# Mutations in a nanobody modelled against a GNAT family acetyltransferase

A helical glutamate lay at the centre of the site, surrounded by aromatic, aliphatic and basic side chains of the binder. It belonged to the target, an acetyltransferase (GNAT) family protein from Pseudomonadota; the binder was a nanobody (VHH). All structures and outcomes described here were computed, not measured.

Target sequence: MAEFEVTGSPAADDLTTIGDALSAFNLDDVGPSERRPLAVLIRDTDGNVTGGLSGYTAWGWLFTQLLYIPDKERGKGLAGKILSLAEEEAAARGCRGAWIDTFNPQALRAYQRQGYELFGELPEFPKGRTRTFLRKRLD

Starting nanobody: DVQLQASGGGSVQAGGSLRLSCVASQNIEDFNFTGWYRQVPGSQRERVALILDSYKRYAGSVEGRFTISRDNAKNSIYLQMNNLKPEDSAVYYCRAQGPSGYWGQGTQVTVSS

Backbone model:
């Protein structure tokens, strides 16, 4: 008999239980995710990280979670360079594809120039913007 | 279309050195990175080294022995290979990566025991 609770303040251990159960199910269903972090860091002359890319590879795909180019570095093709380095590392890991989402129109154009193709969108996410989902094969 | 002409392969005894060169048909600064890869028959191509401006990345098996460099004025990418080992024997390919990648025709390196 299932009992339900709706909460906006879940205990961290309860979230871990959900995540571990799903991970165990997926391991049995499709094998290990081989999840690995991946980052391409931009450092200034003092060695401080000022931007870059972060995400992970799992099940043969790179997901770019975060991509930030510092204002003073924009217009210099850094997004393409960072994406190409991340894609090369993902391919070296054996990944077959990469995907990303954005609601920023300039980022959308940058990803399309990098060879990503639109495969989905959600309107008003946030309000006044369309969130786009893009993919690129690496194999 | 980008053409890449690789050269400098050959046969060498273990412990020897070779220098690979690759000339691109367009300005190599226009690419997101350039590099060298190698392939043994029956295996996937693997990264040997890549270069982007001052950033260089090497396969663990060649670090300390191989040096990637480039000469933008000559549209050329180089791989200096020192202390060569039989397991370095492969076809070596240069690569220029923009949104998509371009490959040279490859040059054979053979290292004898």
């Amino acid at each position: 008999m299932a009992e339900f609770e709706v909460t906006g303040s879940p205990a961290a251990d309860d979230l871990t239980t959900i995540g571990d159960a799903l991970s165990a199910f997926n391991l049995d269903d499709v094998g290990p995710s081989e999840r690995r972090p991946l980052a391409v860091l931009i450092r200034d002359t003092d060695g401080n990280v000022t931007g870059g890319l972060s995400g992970y590879t799992a099940w043969g795909w790179l997901f770019t979670q975060l991509l930030y180019i510092p204002d003073k570095e924009r217009g210099k093709g850094l997004a393409g360079k960072i994406l190409s380095l991340a894609e090369e590392e993902a391919a070296a890991r054996g990944c077959r594809g990469a995907w990303i989402d954005t609601f920023n129109p300039q980022a959308l154009r940058a990803y399309q120039r990098q060879g990503y193709e639109l495969f989905g969108e959600l309107p008003e996410f946030p309000k006044g913007r369309t969130r786009t989902f893009l993919r690129k094969r690496l194999d | 279309d980008v053409q890449l002409q690789a050269s400098g392969g050959g046969s060498v005894q273990a412990g020897g050195s070779l220098r690979l060169s690759c000339v691109a048909s367009q300005n190599i600064e226009d690419f997101n990175f350039t590099g060298w890869y190698r392939q043994v028959p029956g295996s996937q191509r693997e990264r040997v080294a890549l270069i982007l401006d001052s950033y260089k990345r090497y396969a663990g098996s060649v670090e300390g022995r191989f040096t990637i460099s480039r000469d933008n004025a000559k549209n050329s990418i180089y791989l200096q290979m020192n202390n060569l080992k039989p397991e370095d024997s492969a076809v070596y390919y240069c690569r220029a990566q923009g949104p998509s990648g371009y490959w040279g025709q490859g040059t054979q390196v053979t290292v004898s025991s």

Numbering ran sequentially along each chain, not by an antibody scheme. In the starting model, target Glu88 was contacted by binder Phe33 (CDR1), Tyr37 and Arg47 (framework), and Leu50 (CDR2). Binder Asn32 and Leu52 covered the preceding turns of the target helix, Asp53 paired with target Lys81, and CDR3 reached target Ser84, Arg113, Gln114 and Lys136. Each design was made from and compared with the baseline, the best design up to that point.

## 1. F33V

F33V, in CDR1, was predicted to be deleterious and was not kept. Binder Phe33 had rested against target Ser84 and Glu88, and valine touched these as well as Leu85. However, the salt bridge from binder Arg57 to target Glu89 was lost, and the backbone hydrogen bond of binder Gly98 moved from target Ser84 to Lys136. The smaller side chain may have let the nanobody settle differently on the helix.

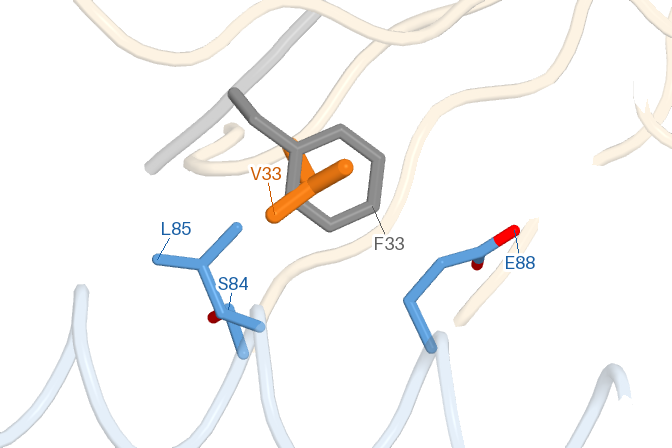
F33V, with the old side chain in gray, the new one in orange, and target Ser84, Leu85 and Glu88 in blue. In every panel, a dashed line is a polar contact in that particular model; the text follows the consensus of the predictions, so the two can differ.

## 2. N32Y+F33V+P99L

The combination N32Y+F33V+P99L was predicted to be strongly deleterious. In the baseline, binder Asn32 hydrogen-bonded to target Gly80 and Ser84, while Pro99 in CDR3 lay against target Arg113 and Gln114. The variant could not be placed reliably, so its contacts were unknown. F33V alone had cost less, suggesting that one or both of the other mutations added to the damage.

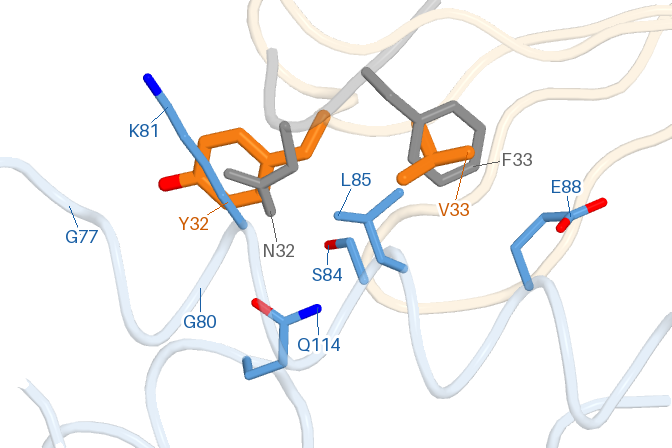
N32Y+F33V near target Gly80, Lys81, Ser84, Leu85 and Glu88.

## 3. S54D+G98R+S100R

S54D+G98R+S100R, spanning CDR2 and CDR3, was predicted to be strongly deleterious. Neither binder serine had made a lasting contact, whereas the Gly98 backbone had bonded to target Ser84. No dependable complex emerged. Arginines might be unwelcome in a loop running near target Arg113 and Lys136, but this design did not separate the mutations.

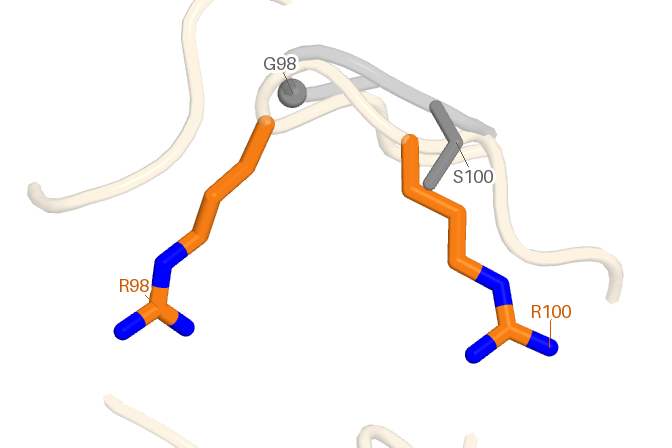
G98R+S100R, with the variant superimposed on the baseline pose and no target residue close enough to draw.

## 4. F33M

A strongly deleterious effect was predicted for F33M. The binding geometry became uncertain, leaving nothing to compare with the packing of binder Phe33 on target Ser84 and Glu88. Methionine is hydrophobic but flexible, and may have been a poor substitute for a flat, rigid ring.

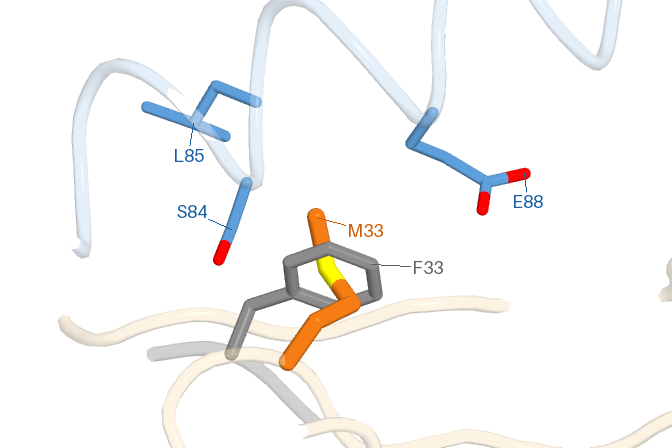
F33M beside target Ser84, Leu85 and Glu88.

## 5. Y55L

Y55L, in CDR2, was predicted to be neutral, and the baseline was unchanged. Binder Tyr55 had only grazed target Leu85, whereas leucine packed against it. The closer hydrophobic contact brought no evident gain, suggesting a peripheral position.

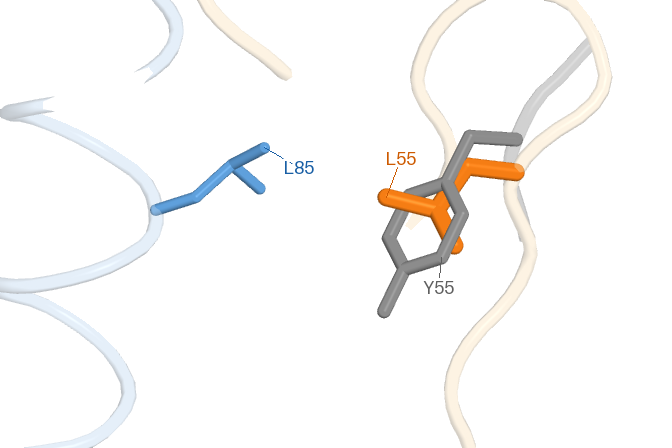
Y55L beside target Leu85.

## 6. L52F

The CDR2 mutation L52F was predicted to be strongly deleterious. Binder Leu52 had sat against target Lys81 and Leu85, whose aliphatic carbons offer a nonpolar surface. With phenylalanine, the nanobody had no well-defined placement, perhaps because the ring was too broad or rigid for that space.

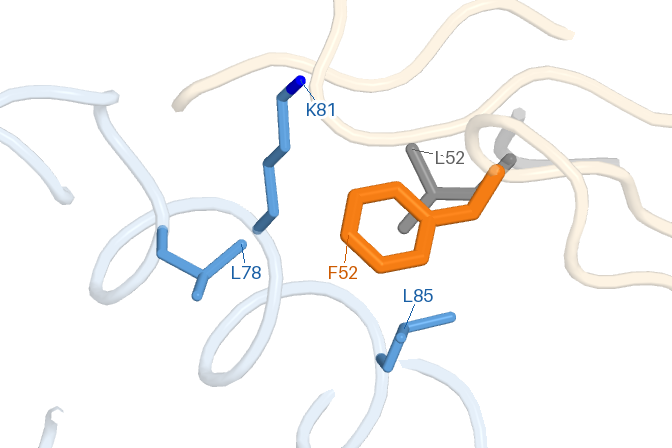
L52F with target Leu78, Lys81 and Leu85.

## 7. F33R

F33R was predicted to be strongly deleterious. Although target Glu88 offered a possible salt-bridge partner, the variant yielded no trustworthy arrangement. The fit of the binder's phenyl ring over target Ser84 and Glu88 apparently mattered more than a complementary charge.

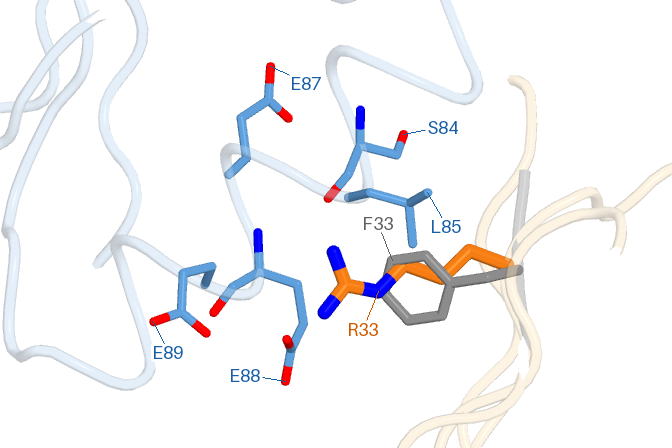
F33R overlaid on the baseline pose, with target Ser84, Leu85, Glu87, Glu88 and Glu89.

## 8. E29D

E29D, in CDR1, was predicted to be beneficial and became the baseline. The mutation shortened the binder side chain by a methylene group while preserving its charge. Neither residue made a persistent contact with the target, so the contacts did not explain the gain.

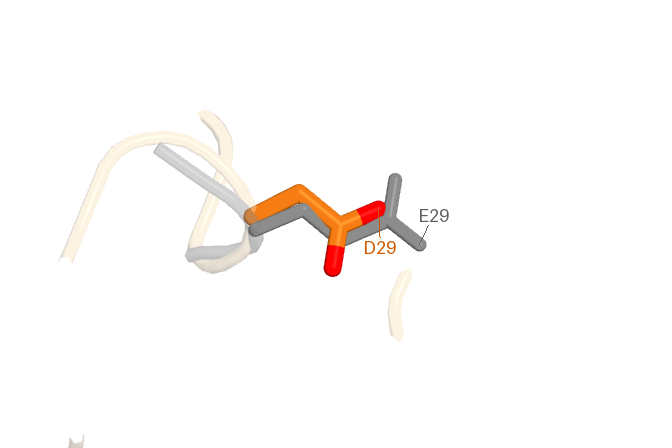
E29D, with no target residue near enough to be shown.

## 9. N32Q

For N32Q, in CDR1, the prediction was strongly deleterious. Binder Asn32 had hydrogen-bonded to the target's Gly80 backbone and to Ser84, while packing against Lys81 and Ser84. The glutamine variant could not be positioned with confidence. Its longer, more flexible side chain may have carried the same amide past these partners.

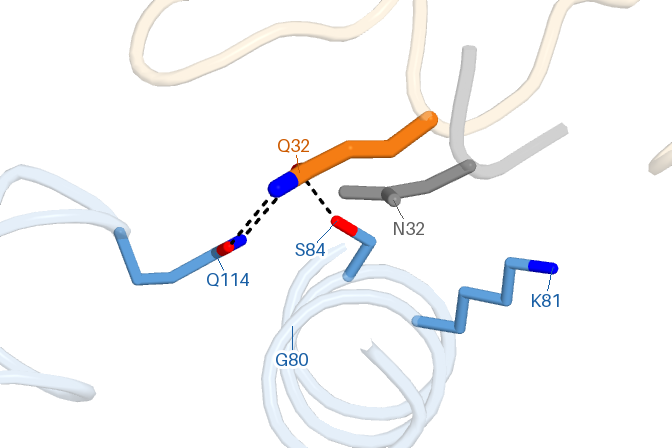
N32Q among target Gly80, Lys81, Ser84 and Gln114.

## 10. N32H

N32H was predicted to be beneficial and joined E29D in the baseline. Binder His32 preserved the hydrogen bonds to target Gly80 and Ser84 and the packing on Lys81 and Ser84. It also packed against Gly80, which asparagine had done at the start but not in the E29D baseline. The compact imidazole ring probably offered suitable bonding geometry together with a broader surface.

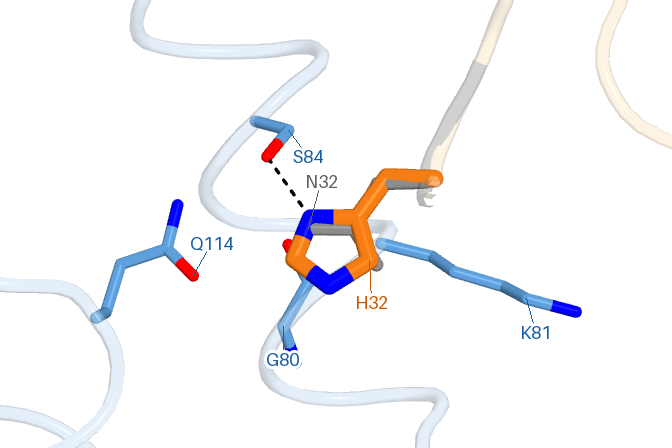
N32H among target Gly80, Lys81, Ser84 and Gln114.

## 11. L52V+R95H+G98T

Together, L52V+R95H+G98T were predicted to be deleterious and were not kept. Binder Val52 still touched target Leu85 but no longer reached Lys81. In CDR3, His95 lost the marginal contact of Arg95 with target Glu88, and Thr98 merely brushed target Ser84, where glycine had made a backbone hydrogen bond. Added packing of binder Phe33 on target Leu85 and binder Pro99 on target Arg113 did not compensate. No single mutation could be blamed.

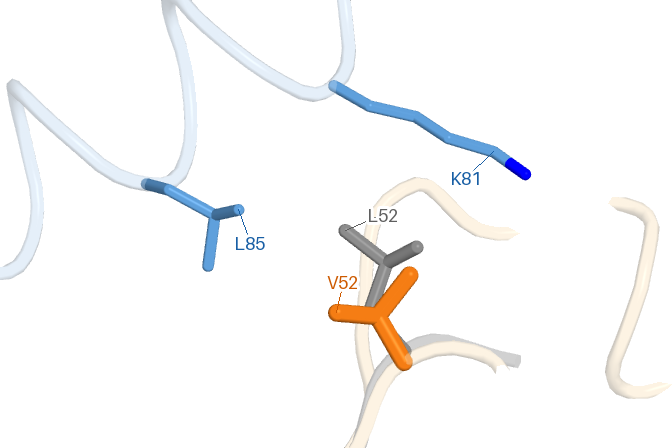
L52V with target Lys81 and Leu85.

## 12. R57N

R57N, in CDR2, was predicted to be strongly deleterious. Binder Arg57 had formed a salt bridge with target Glu89, whereas the short, uncharged asparagine made no stable contact. Binder Leu50 also lost its packing on target Glu88. Binder Arg95 gained a salt bridge to that glutamate, but this apparently could not replace the original pairing.

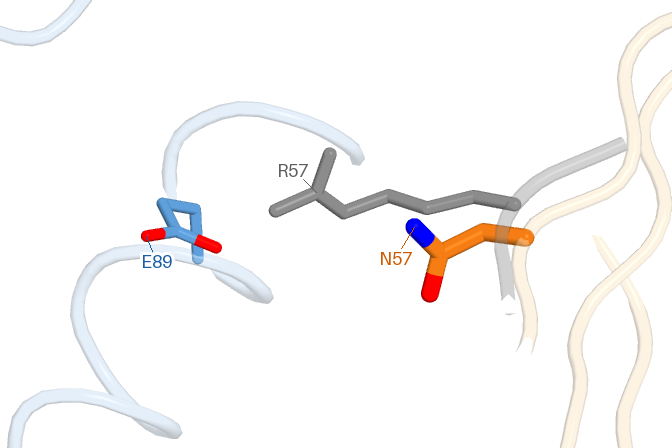
R57N beside target Glu89.

## 13. L52M+G98T+G101S

L52M+G98T+G101S was predicted to be beneficial, and all three mutations entered the baseline. Binder Met52, like leucine, spanned target Lys81 and Leu85. In CDR3, Thr98 retained the backbone hydrogen bond to target Ser84, and position 101 remained without a regular partner. Binder Phe33 gained packing on target Leu85. Flexible methionine may have allowed a closer fit, although its contribution was not isolated.

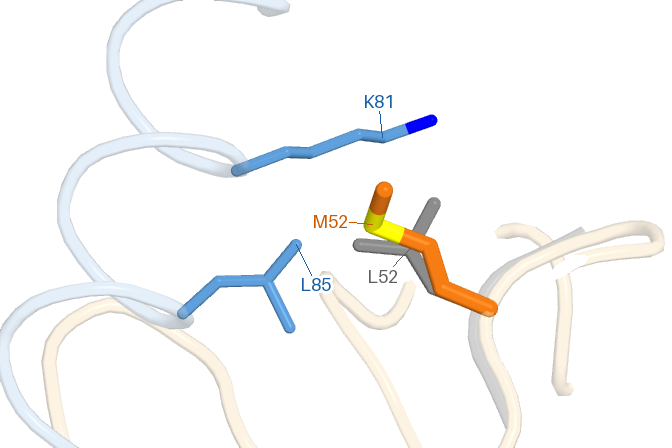
L52M with target Lys81 and Leu85.

## 14. H32N

The reversion H32N was predicted to be deleterious, so histidine stayed. Binder Asn32 kept the hydrogen bonds to target Gly80 and Ser84 but lost the packing on Gly80. Binder Thr98 also lost its backbone bond to target Ser84, while binder Leu50 gained contact with target Leu85. This supported the advantage of histidine in a second sequence background.

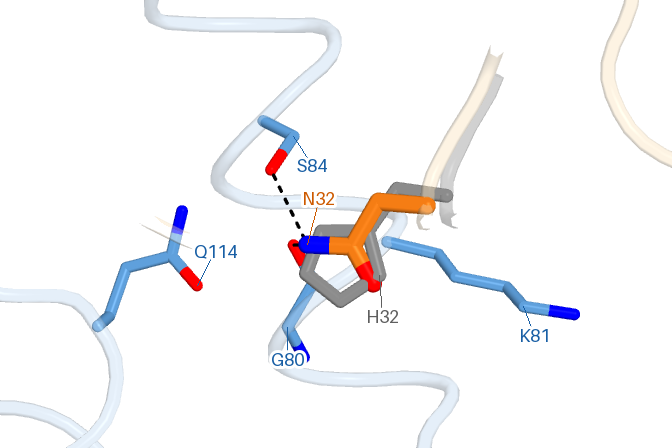
H32N among target Gly80, Lys81, Ser84 and Gln114.

## 15. F33W

F33W was predicted to be strongly deleterious. Binder Phe33 had covered target Ser84, Leu85 and Glu88, but tryptophan left the complex poorly defined. Since valine, methionine and arginine had also fared worse, the position seemed to require the particular size and shape of phenylalanine.

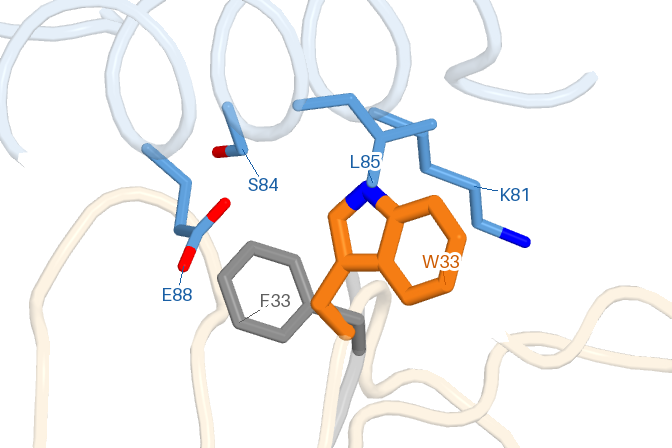
F33W superimposed on the baseline pose, with target Lys81, Ser84, Leu85 and Glu88.

## 16. S54D

On its own, S54D was predicted to be neutral and was not adopted. Neither serine nor aspartate at this CDR2 position engaged the target consistently. This pointed to one or both arginines as the likelier cause of the loss in design 3, although the baseline had since changed.

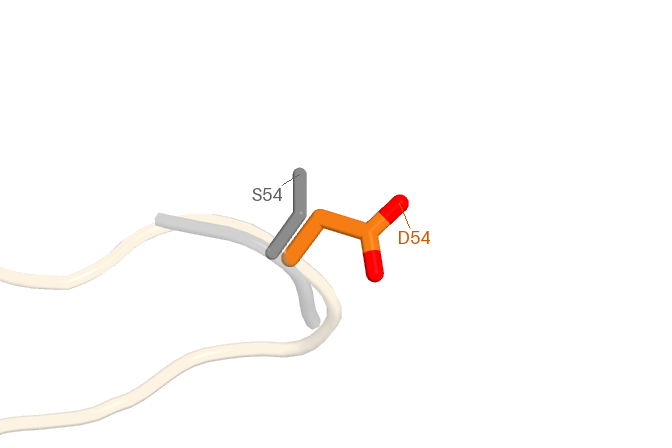
S54D, with no target residue within drawing distance.

## The best design and what the predictions favored

The best design was design 13, which carried E29D+N32H+L52M+G98T+G101S. Together these mutations were predicted to be strongly beneficial relative to the start, and the interface was modelled with confidence.

Final nanobody: DVQLQASGGGSVQAGGSLRLSCVASQNIDDFHFTGWYRQVPGSQRERVALIMDSYKRYAGSVEGRFTISRDNAKNSIYLQMNNLKPEDSAVYYCRAQTPSSYWGQGTQVTVSS

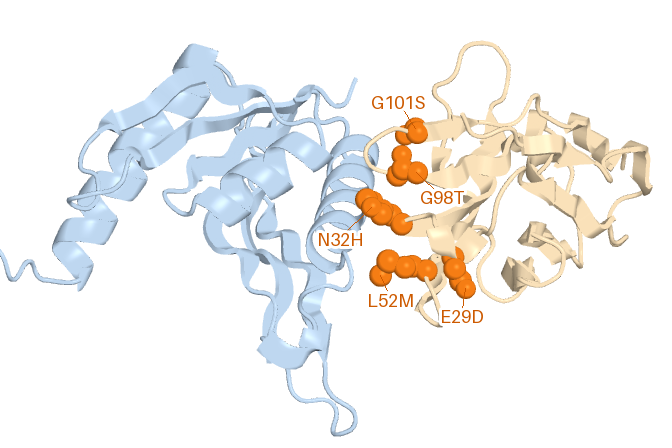
The whole final complex, with the target in pale blue, the binder in pale orange and the side chains that differ from the start as orange spheres.

The predictions favored a binder that combined close packing along the target helix with positive charge facing its glutamates. Binder Arg47 formed salt bridges with target Glu88 and Glu89, and binder Arg57 with Glu89. Binder Tyr37 hydrogen-bonded to target Glu88, and Leu50 packed against the same residue. Of these binder positions, only 57 was varied, and losing its arginine was costly.

Along the helix, the preferred binder residues were histidine at 32, to bond and pack with target Gly80 and Ser84, and phenylalanine at 33. Position 52 suited an aliphatic chain long enough to span target Lys81 and Leu85, such as leucine or methionine. CDR3 contributed backbone hydrogen bonds to target Ser84 and Lys136, with binder Pro99 resting on target Arg113 and Gln114. Aspartate was favored at binder position 29 for reasons the contacts did not reveal.

The predictions argued against replacing binder Phe33 or Arg57, against glutamine at 32 or phenylalanine at 52, and, more tentatively, against introducing arginines at 98 and 100 together.